User: The target is a bacterial beta-lactamase: MFFDPDNDWSQRAARVVAELPARFAADGLRADNHAVVALREEGRARPSGYAHRGDWGCYPCSLVKSFHLVHALAALDAGWLAPHPELDRALRDMILWSSNTATNYVIDLLTGTTGDTLLDGAALADWMAAREGLNRWFDSLNWPEMAGCNLTQKLMDDTRYGREAQFAAQRGGYLNRLTPLATARLMAALFDGSLPLSPAATARAQALLARDPQGPEAANPNYQLSEYLGGQMPAGVRIWSKAGHNLWTGDPKASWFKHDMIRLAAPGQKPLIFVLMTQGERLANEVPDAFPRIGRFLFDALSGSGA

The starting design is a 75-residue minibinder: KSPEERAIARLREKIRSLEAQLAALEAEAAADASGRGGSSSREQEATALRIGYIREYLQQVRQKLVNAKRLKARP

Co-folded model of the target and the binder:
Amino acid sequence: MFFDPDNDWSQRAARVVAELPARFAADGLRADNHAVVALREEGRARPSGYAHRGDWGCYPCSLVKSFHLVHALAALDAGWLAPHPELDRALRDMILWSSNTATNYVIDLLTGTTGDTLLDGAALADWMAAREGLNRWFDSLNWPEMAGCNLTQKLMDDTRYGREAQFAAQRGGYLNRLTPLATARLMAALFDGSLPLSPAATARAQALLARDPQGPEAANPNYQLSEYLGGQMPAGVRIWSKAGHNLWTGDPKASWFKHDMIRLAAPGQKPLIFVLMTQGERLANEVPDAFPRIGRFLFDALSGSGA
Amino acid sequence: KSPEERAIARLREKIRSLEAQLAALEAEAAADASGRGGSSSREQEATALRIGYIREYLQQVRQKLVNAKRLKARP
């Protein structure tokens, strides 16, 4: 396990996380409709932490975009992908504004798998195998938490055409899939030096995930701060986050998700990481301040200089 | 109400809230341009950026509303 579940902080995290369903029941939070990972960084040692339903595999919405960011930056570092201004603009918009169009552009550059016209036979098989490179790159990290995850889906606003429609019809399990543990491991890895990224690429990923409640970007809800875990943090807390959210899509398996992964650094305290993943119409559609209240509760309850 | 109708209602509410925020910021920017506002140069730049970011989002969410209505209208 990439975190230590057995120390005093981790046991406190277990008790605090166990309070969430009762405390936020009026907001629609139940034991069976959410999952949480709570971590405290421990410098060079593995994090302290606790996971509730950490292996719950579900549709991640835009959480997947942080995985594509890491993959693209690694490809740039390795010289496999050439730098250019449009890639820079797409990486920024994918993370800062949660842009689906930018995400699909990045996927095209990583895999060469445009949705163009139809293919058949071996050409379609080769195209599909190239798209699976999104999963294979993360498989190469040997993270047990990535087992059963799927990163191969393009993010269409309404419907699929061409090769993407063929892929969706033929792949067993087309929708993206992440777990809270995989998501938490990605956030932890962005700050612990374990990713195959140069220092410059690491700093770039961190800068793109940084969130400033006082900046003008916060006026755009696509920044995903004010209605998410970081929306009610005290002054002086530094925030890194990426969220996922959808409403009704016509498919109950892919609807009413609200998720956030967040890192919080307060002066004089060890940084904290929280992943909250939920499925429920009330949380996703009716109570936009629930995530901010949950995030503040977790921060207040789990911050401080304990052993 | 159907899941489609509930999603449409939320999108309309979000659009109305953001249109009100945008109108307030545009009034602030107009006061600054006429010299009646008390805003510093840095504050004026921040207001202009916020206006641009809300407009960008409104364009996108209005399109989401169109798409949600099309999904609902299917027989």

Where do they meet?

Advisor: The binder's two helices lie across the target's Trp97, its stretch from Pro216 to Glu227, a loop carrying Leu247 and Trp248, and a helix bearing Glu281 and Asn285. All structures and effects here come from computational prediction, not measurement.

User: The first round is P3D+L18N+L49I+R50N. Binder Pro3 touches target Trp248, Leu18 touches Pro221, and Leu49 touches Pro216. Binder Arg50 rests on target Pro216 and Ala219 and hydrogen-bonds to the Gln214 backbone. Is predicted binding tighter, looser or the same?

Advisor: Looser, with no reliable placement on the target. Trading nonpolar contacts for polar side chains may hurt, but no single mutation can be blamed.

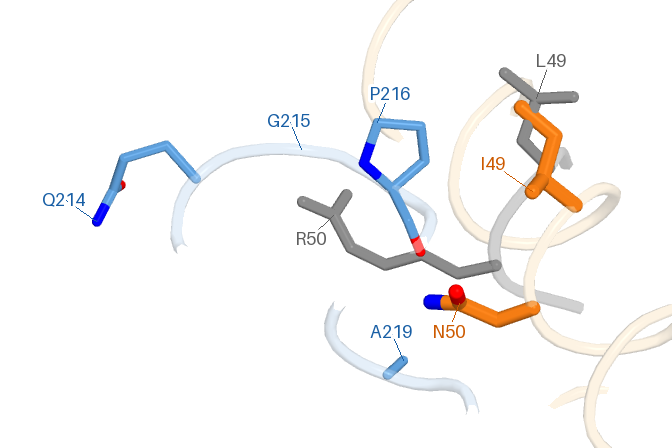
R50N and L49I near target Gln214, Pro216 and Ala219, with old side chains gray, new ones orange and target residues blue. Here and below, any dashes link polar atoms that lie close in one sampled model; the description keeps to bonds found in a majority of the models.

User: Would R50L alone, replacing that same arginine, be expected to raise or lower binding?

Advisor: Probably neither. Leucine keeps only the contact with target Ala219, so the arginine's hydrogen bond seems dispensable.

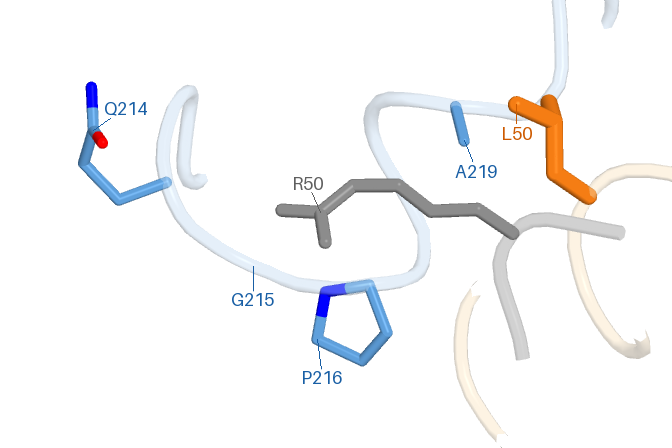
R50L near target Gln214, Pro216 and Ala219.

User: Binder Tyr53 lies against target Trp97, Pro216 and Glu217, with a backbone hydrogen bond to Asn220. Verdict on Y53R?

Advisor: Strongly detrimental in the prediction, which finds no dependable pose. A flexible, charged chain probably cannot replace a flat ring against tryptophan and proline.

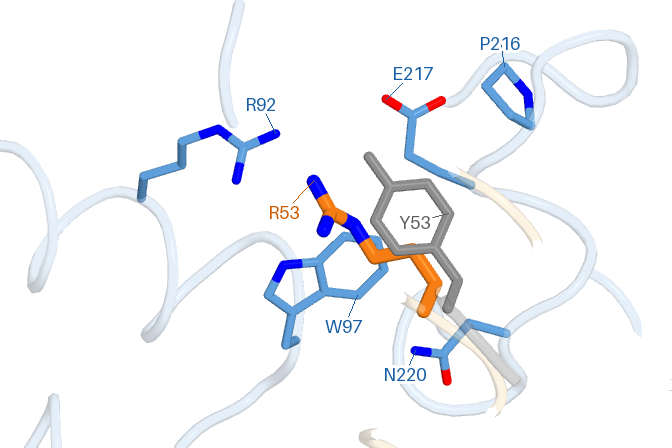
Y53R beside target Trp97, Pro216 and Glu217.

User: Binder Tyr57 covers target Asn220, Pro221 and Asn222. Does Y57R come out tighter, looser or the same?

Advisor: Much looser, as modelled, and the binder's position becomes uncertain. Ring stacking on the target's proline may be what is lost.

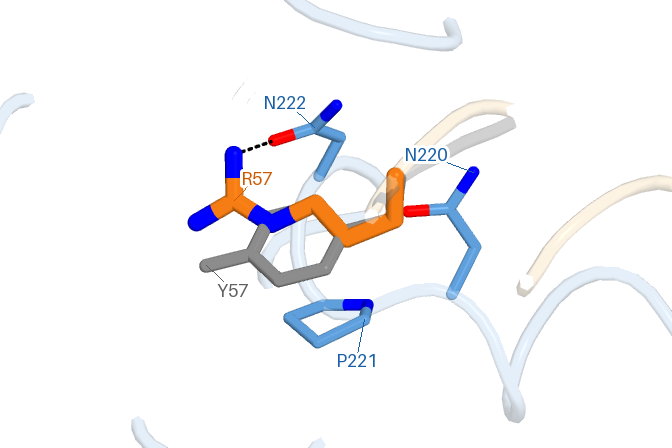
Y57R beside target Asn220, Pro221 and Asn222.

User: Would Y57Q, putting a neutral amide on that patch, be expected to raise or lower binding?

Advisor: Lower it sharply, again without a trustworthy pose. Arginine's charge therefore seems not to be the whole explanation.

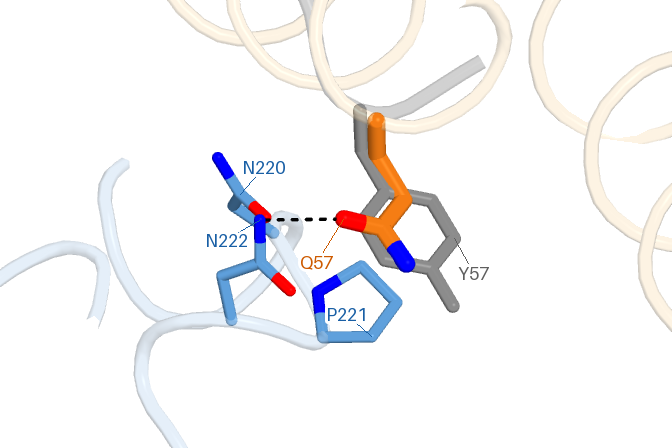
Y57Q beside target Asn220, Pro221 and Asn222.

User: And the verdict on Y57L, a nonpolar replacement for the same tyrosine?

Advisor: Predicted to be very detrimental, with no settled placement. Hydrophobicity alone appears insufficient; all three substitutes lack tyrosine's broad ring and its hydroxyl.

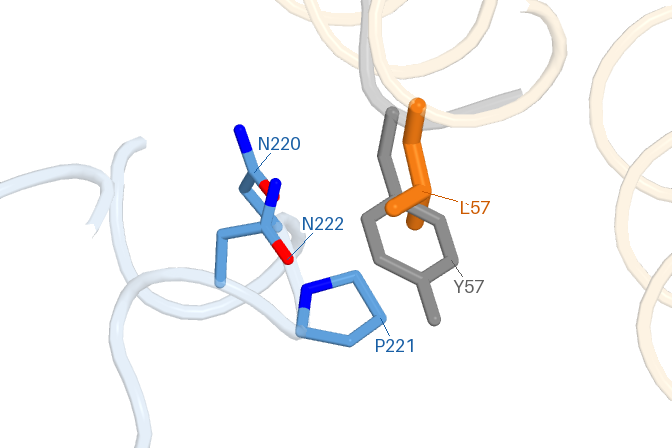
Y57L beside target Asn220, Pro221 and Asn222.

User: Y53P replaces the binder ring lying on target Trp97 and Pro216. Tighter, looser or the same?

Advisor: Far looser in the prediction, and no convincing complex forms. Like arginine, proline lacks the aromatic face, and it may also distort the helix.

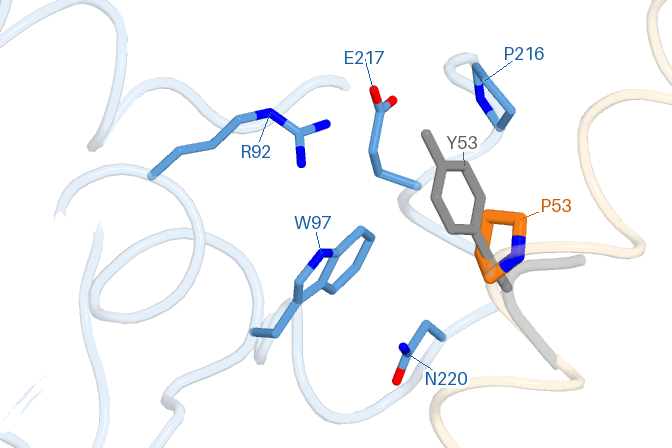
Y53P beside target Trp97, Pro216 and Glu217.

User: Binder Gln60 hydrogen-bonds to target Asn222. Should Q60L raise or lower predicted binding?

Advisor: Most likely neither. Leucine only grazes Asn222, suggesting that the hydrogen bond contributes little. The start remains the best design so far.

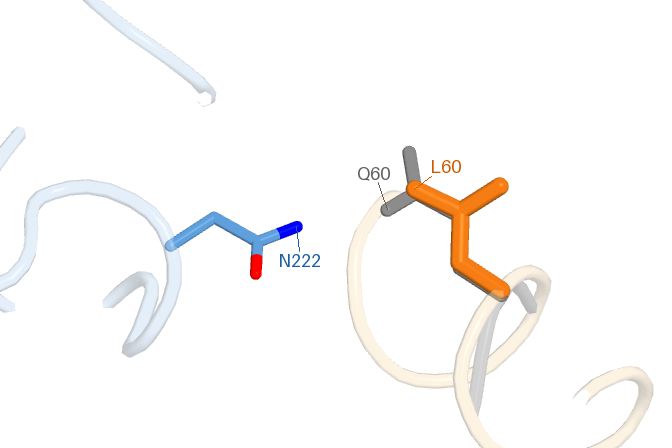
Q60L beside target Asn222.

User: Of the binder residues in R12E+G35S+R36S+Q60R, only Gln60 has a steady contact, with target Asn222. Verdict?

Advisor: Detrimental, by prediction. Binder Arg60 touches target Asn222 and hydrogen-bonds to the backbones of Trp97 and Ser98, while the other three stay unengaged. Elsewhere, binder Leu18 and Arg50 lose contacts. The cause cannot be separated out, but new hydrogen bonds evidently guarantee nothing.

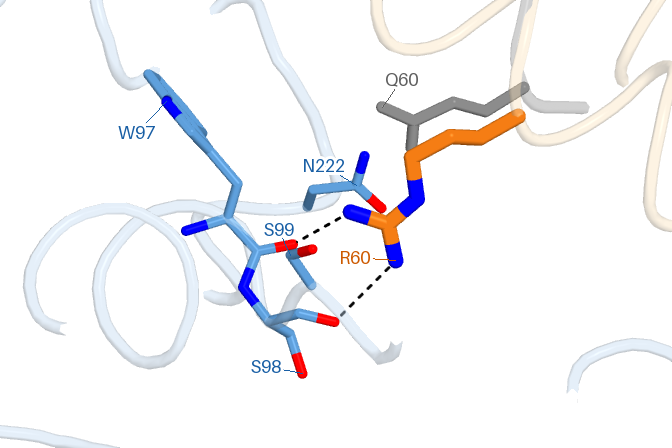
Q60R near target Trp97, Ser98 and Asn222.

User: Gly38 sits in the binder's loop without steady target contact. Is G38S modelled as tighter, looser or the same?

Advisor: About the same. Serine makes no lasting contact either, which probably explains it.

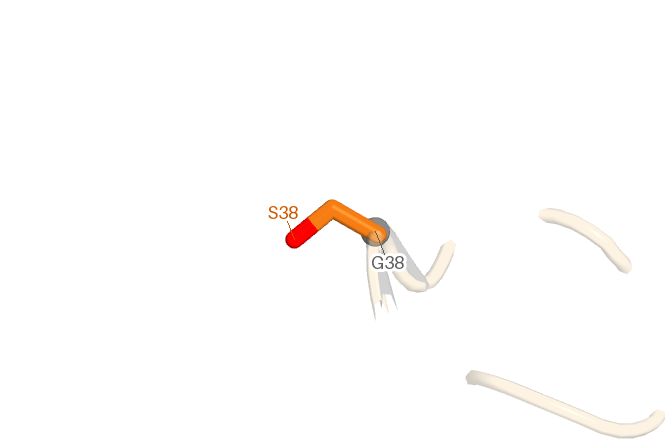
G38S, with no target residue close enough to draw.

User: Ala7, in the binder's first helix, touches target Leu247. Would A7L be expected to raise or lower binding?

Advisor: Raise it greatly, making this the best design so far. Leu7 still meets target Leu247, and its larger side chain plausibly fills that hydrophobic spot better. Other contacts shift: binder Arg10 reaches target Glu286 and Tyr53 gains Ala219 and Asn220, while binder Leu18 and Arg50 lose some.

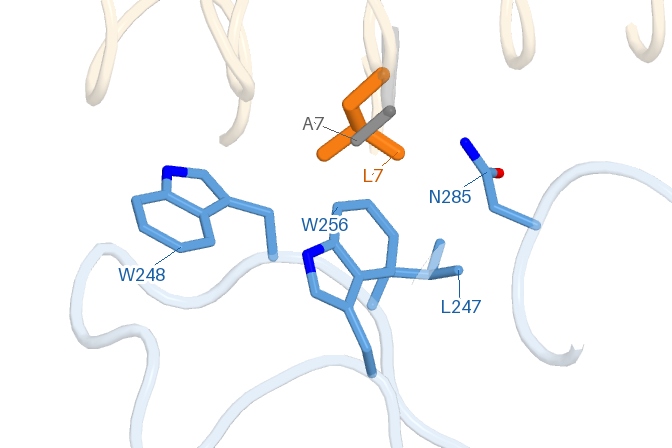
A7L among target Leu247, Trp248, Trp256 and Asn285.

User: With Leu7 kept, next is R6K+R50K+R70E+L71I. Binder Arg6 and Arg70 form salt bridges with target Glu281 and Asp158, respectively, while binder Arg50 touches target Ala219 and Leu71 touches Thr249. Verdict?

Advisor: Heavily detrimental, the prediction says. Binder Lys6 keeps its salt bridge and Lys50 touches target Pro216 and Ala219, but binder Glu70 and Ile71 lose their partners. Repulsion between Glu70 and target Asp158 is plausible, though untested alone.

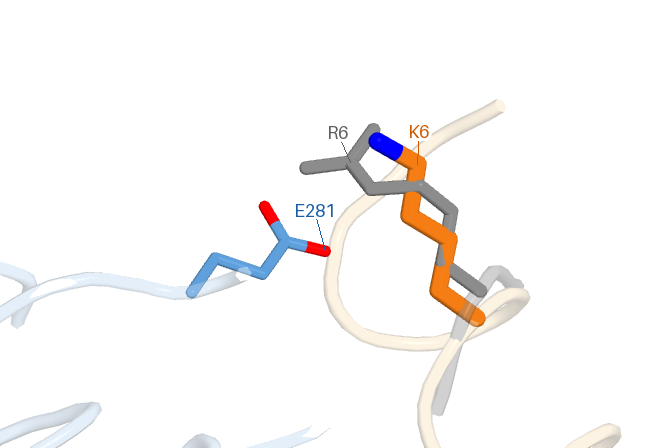
R6K beside target Glu281.

User: Ala46, in the binder's second helix, has no stable contact. Is A46D tighter, looser or the same?

Advisor: Predicted looser. The aspartate just brushes target Pro216. Binder Arg50 gains backbone hydrogen bonds to the target, while binder Arg10, Tyr53 and Leu71 each lose a contact. A small shift in seating may be responsible.

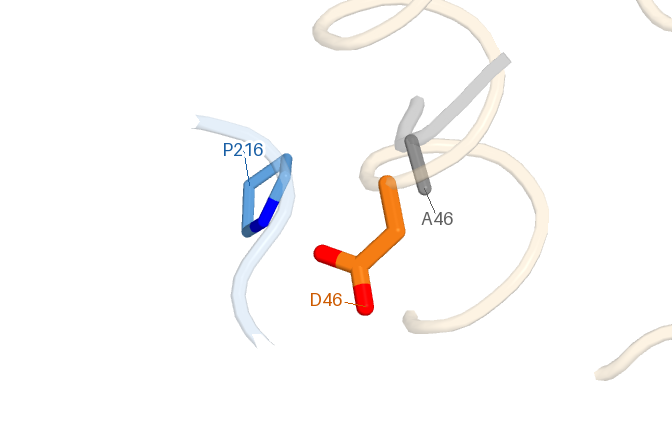
A46D near target Pro216.

User: In the Leu7 design, binder Tyr57 rests on target Pro221. Would Y57Q here be expected to raise or lower binding?

Advisor: Lower it steeply. Glutamine still reaches Pro221, but binder Leu49 loses target Pro216 and binder Tyr53 loses target Trp97. The ring may help seat the whole helix.

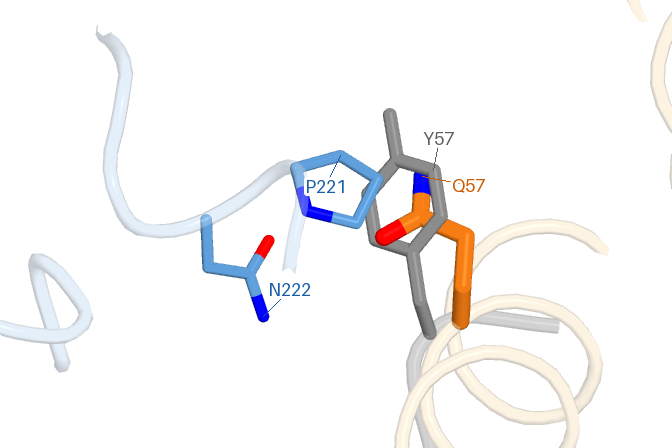
Y57Q beside target Pro221 and Asn222.

User: Now R6Y+R50F+Y53N+Q60Y. Binder Arg6 pairs with target Glu281, Arg50 touches Ala219, Tyr53 meets Trp97, Ala219 and Asn220, and Gln60 bonds to Asn222. Verdict?

Advisor: Severely detrimental as computed, with no credible pose. Losing Tyr53 is a likely contributor given the earlier rounds, although the other mutations may share the blame.

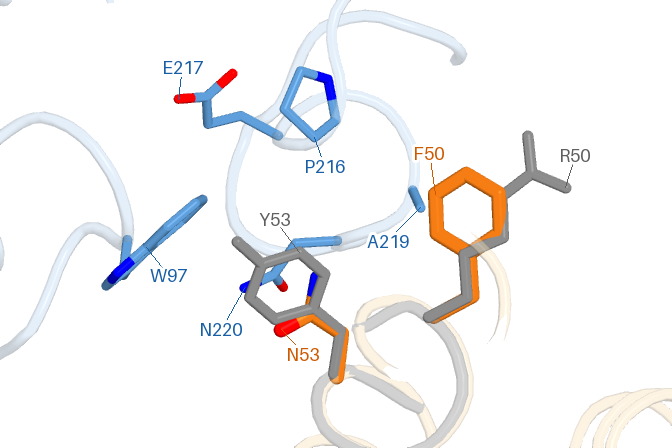
Y53N and R50F, laid onto the earlier design's pose, near target Trp97, Pro216 and Ala219.

User: In Q21F+R36L+A46D+Q60F, binder Gln21, Arg36 and Ala46 lack steady contacts, and Gln60 hydrogen-bonds to target Asn222. Tighter, looser or the same?

Advisor: Tighter, as predicted, so all four join Leu7 in the best design so far. Binder Phe60 lies against target Asn222, Asp46 skims Pro216, and Phe21 and Leu36 have no steady partner. Binder Leu7 adds target Trp256, and binder Arg50 and Tyr53 regain target Pro216, though Tyr53 gives up Ala219 and Asn220. Phenylalanine's broad face may help, but no round isolates it, and A46D alone was unfavorable.

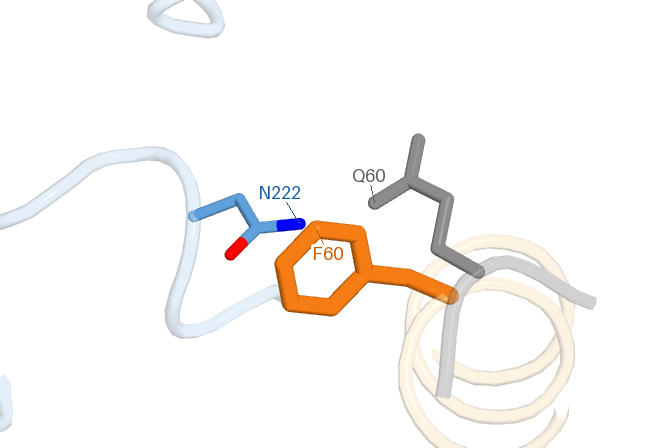
Q60F beside target Asn222.

User: Binder Lys14 has no steady contact in this design. Would K14R be expected to raise or lower binding?

Advisor: Neither, most likely, so it is not kept. Arginine forms a salt bridge with target Glu227, perhaps too exposed to water to add much.

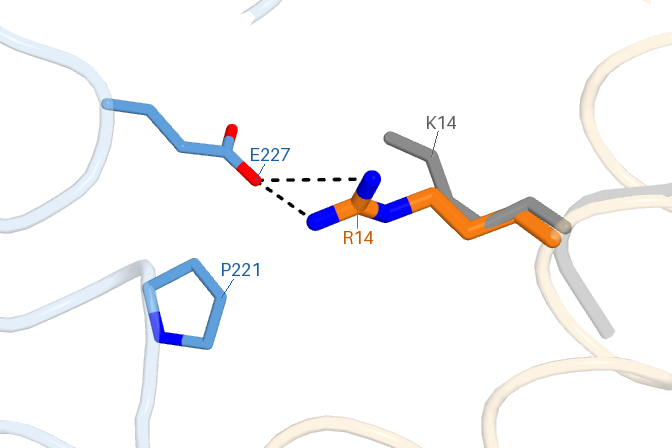
K14R near target Pro221 and Glu227.

User: Which design is best overall, and what does this target want?

Advisor: The best carries A7L+Q21F+R36L+A46D+Q60F: KSPEERLIARLREKIRSLEAFLAALEAEAAADASGLGGSSSREQEDTALRIGYIREYLQFVRQKLVNAKRLKARP

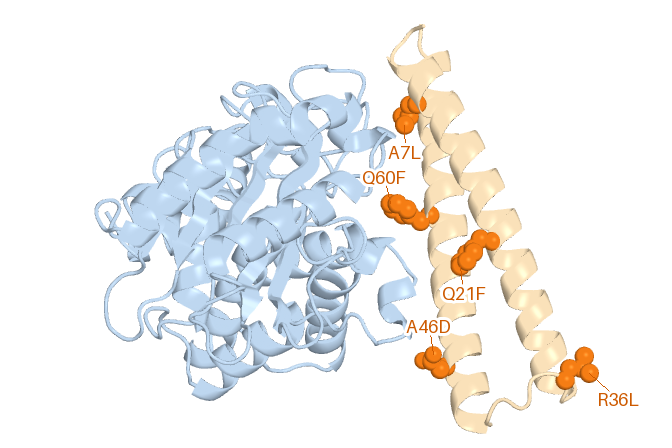
The final complex, target pale blue and binder pale orange, with side chains that differ from the start as orange spheres.

It has a confidently modelled interface and is predicted to bind far better than the start.

The predictions favor keeping both binder tyrosines, Tyr53 against target Trp97 and Pro216, and Tyr57 across target Asn220 to Asn222. They also favor a larger hydrophobic side chain, leucine, at binder position 7, against target Leu247 and Trp256. Around these, the best design has binder Pro3 and Glu4 on target Trp248, Leu71 on the Trp248 loop, and Arg6 and Arg74 paired with target Glu281 and Asp158, though none was tested singly.

Binder positions 50 and 60 each tolerate leucine, and Phe60 is favored only as part of a combination. The predictions argue against nonaromatic replacements for either tyrosine, against Asp46 on its own and, more tentatively, against an acid facing target Asp158. Overall, they favor well-fitted rings and hydrophobic packing over extra hydrogen bonds or salt bridges.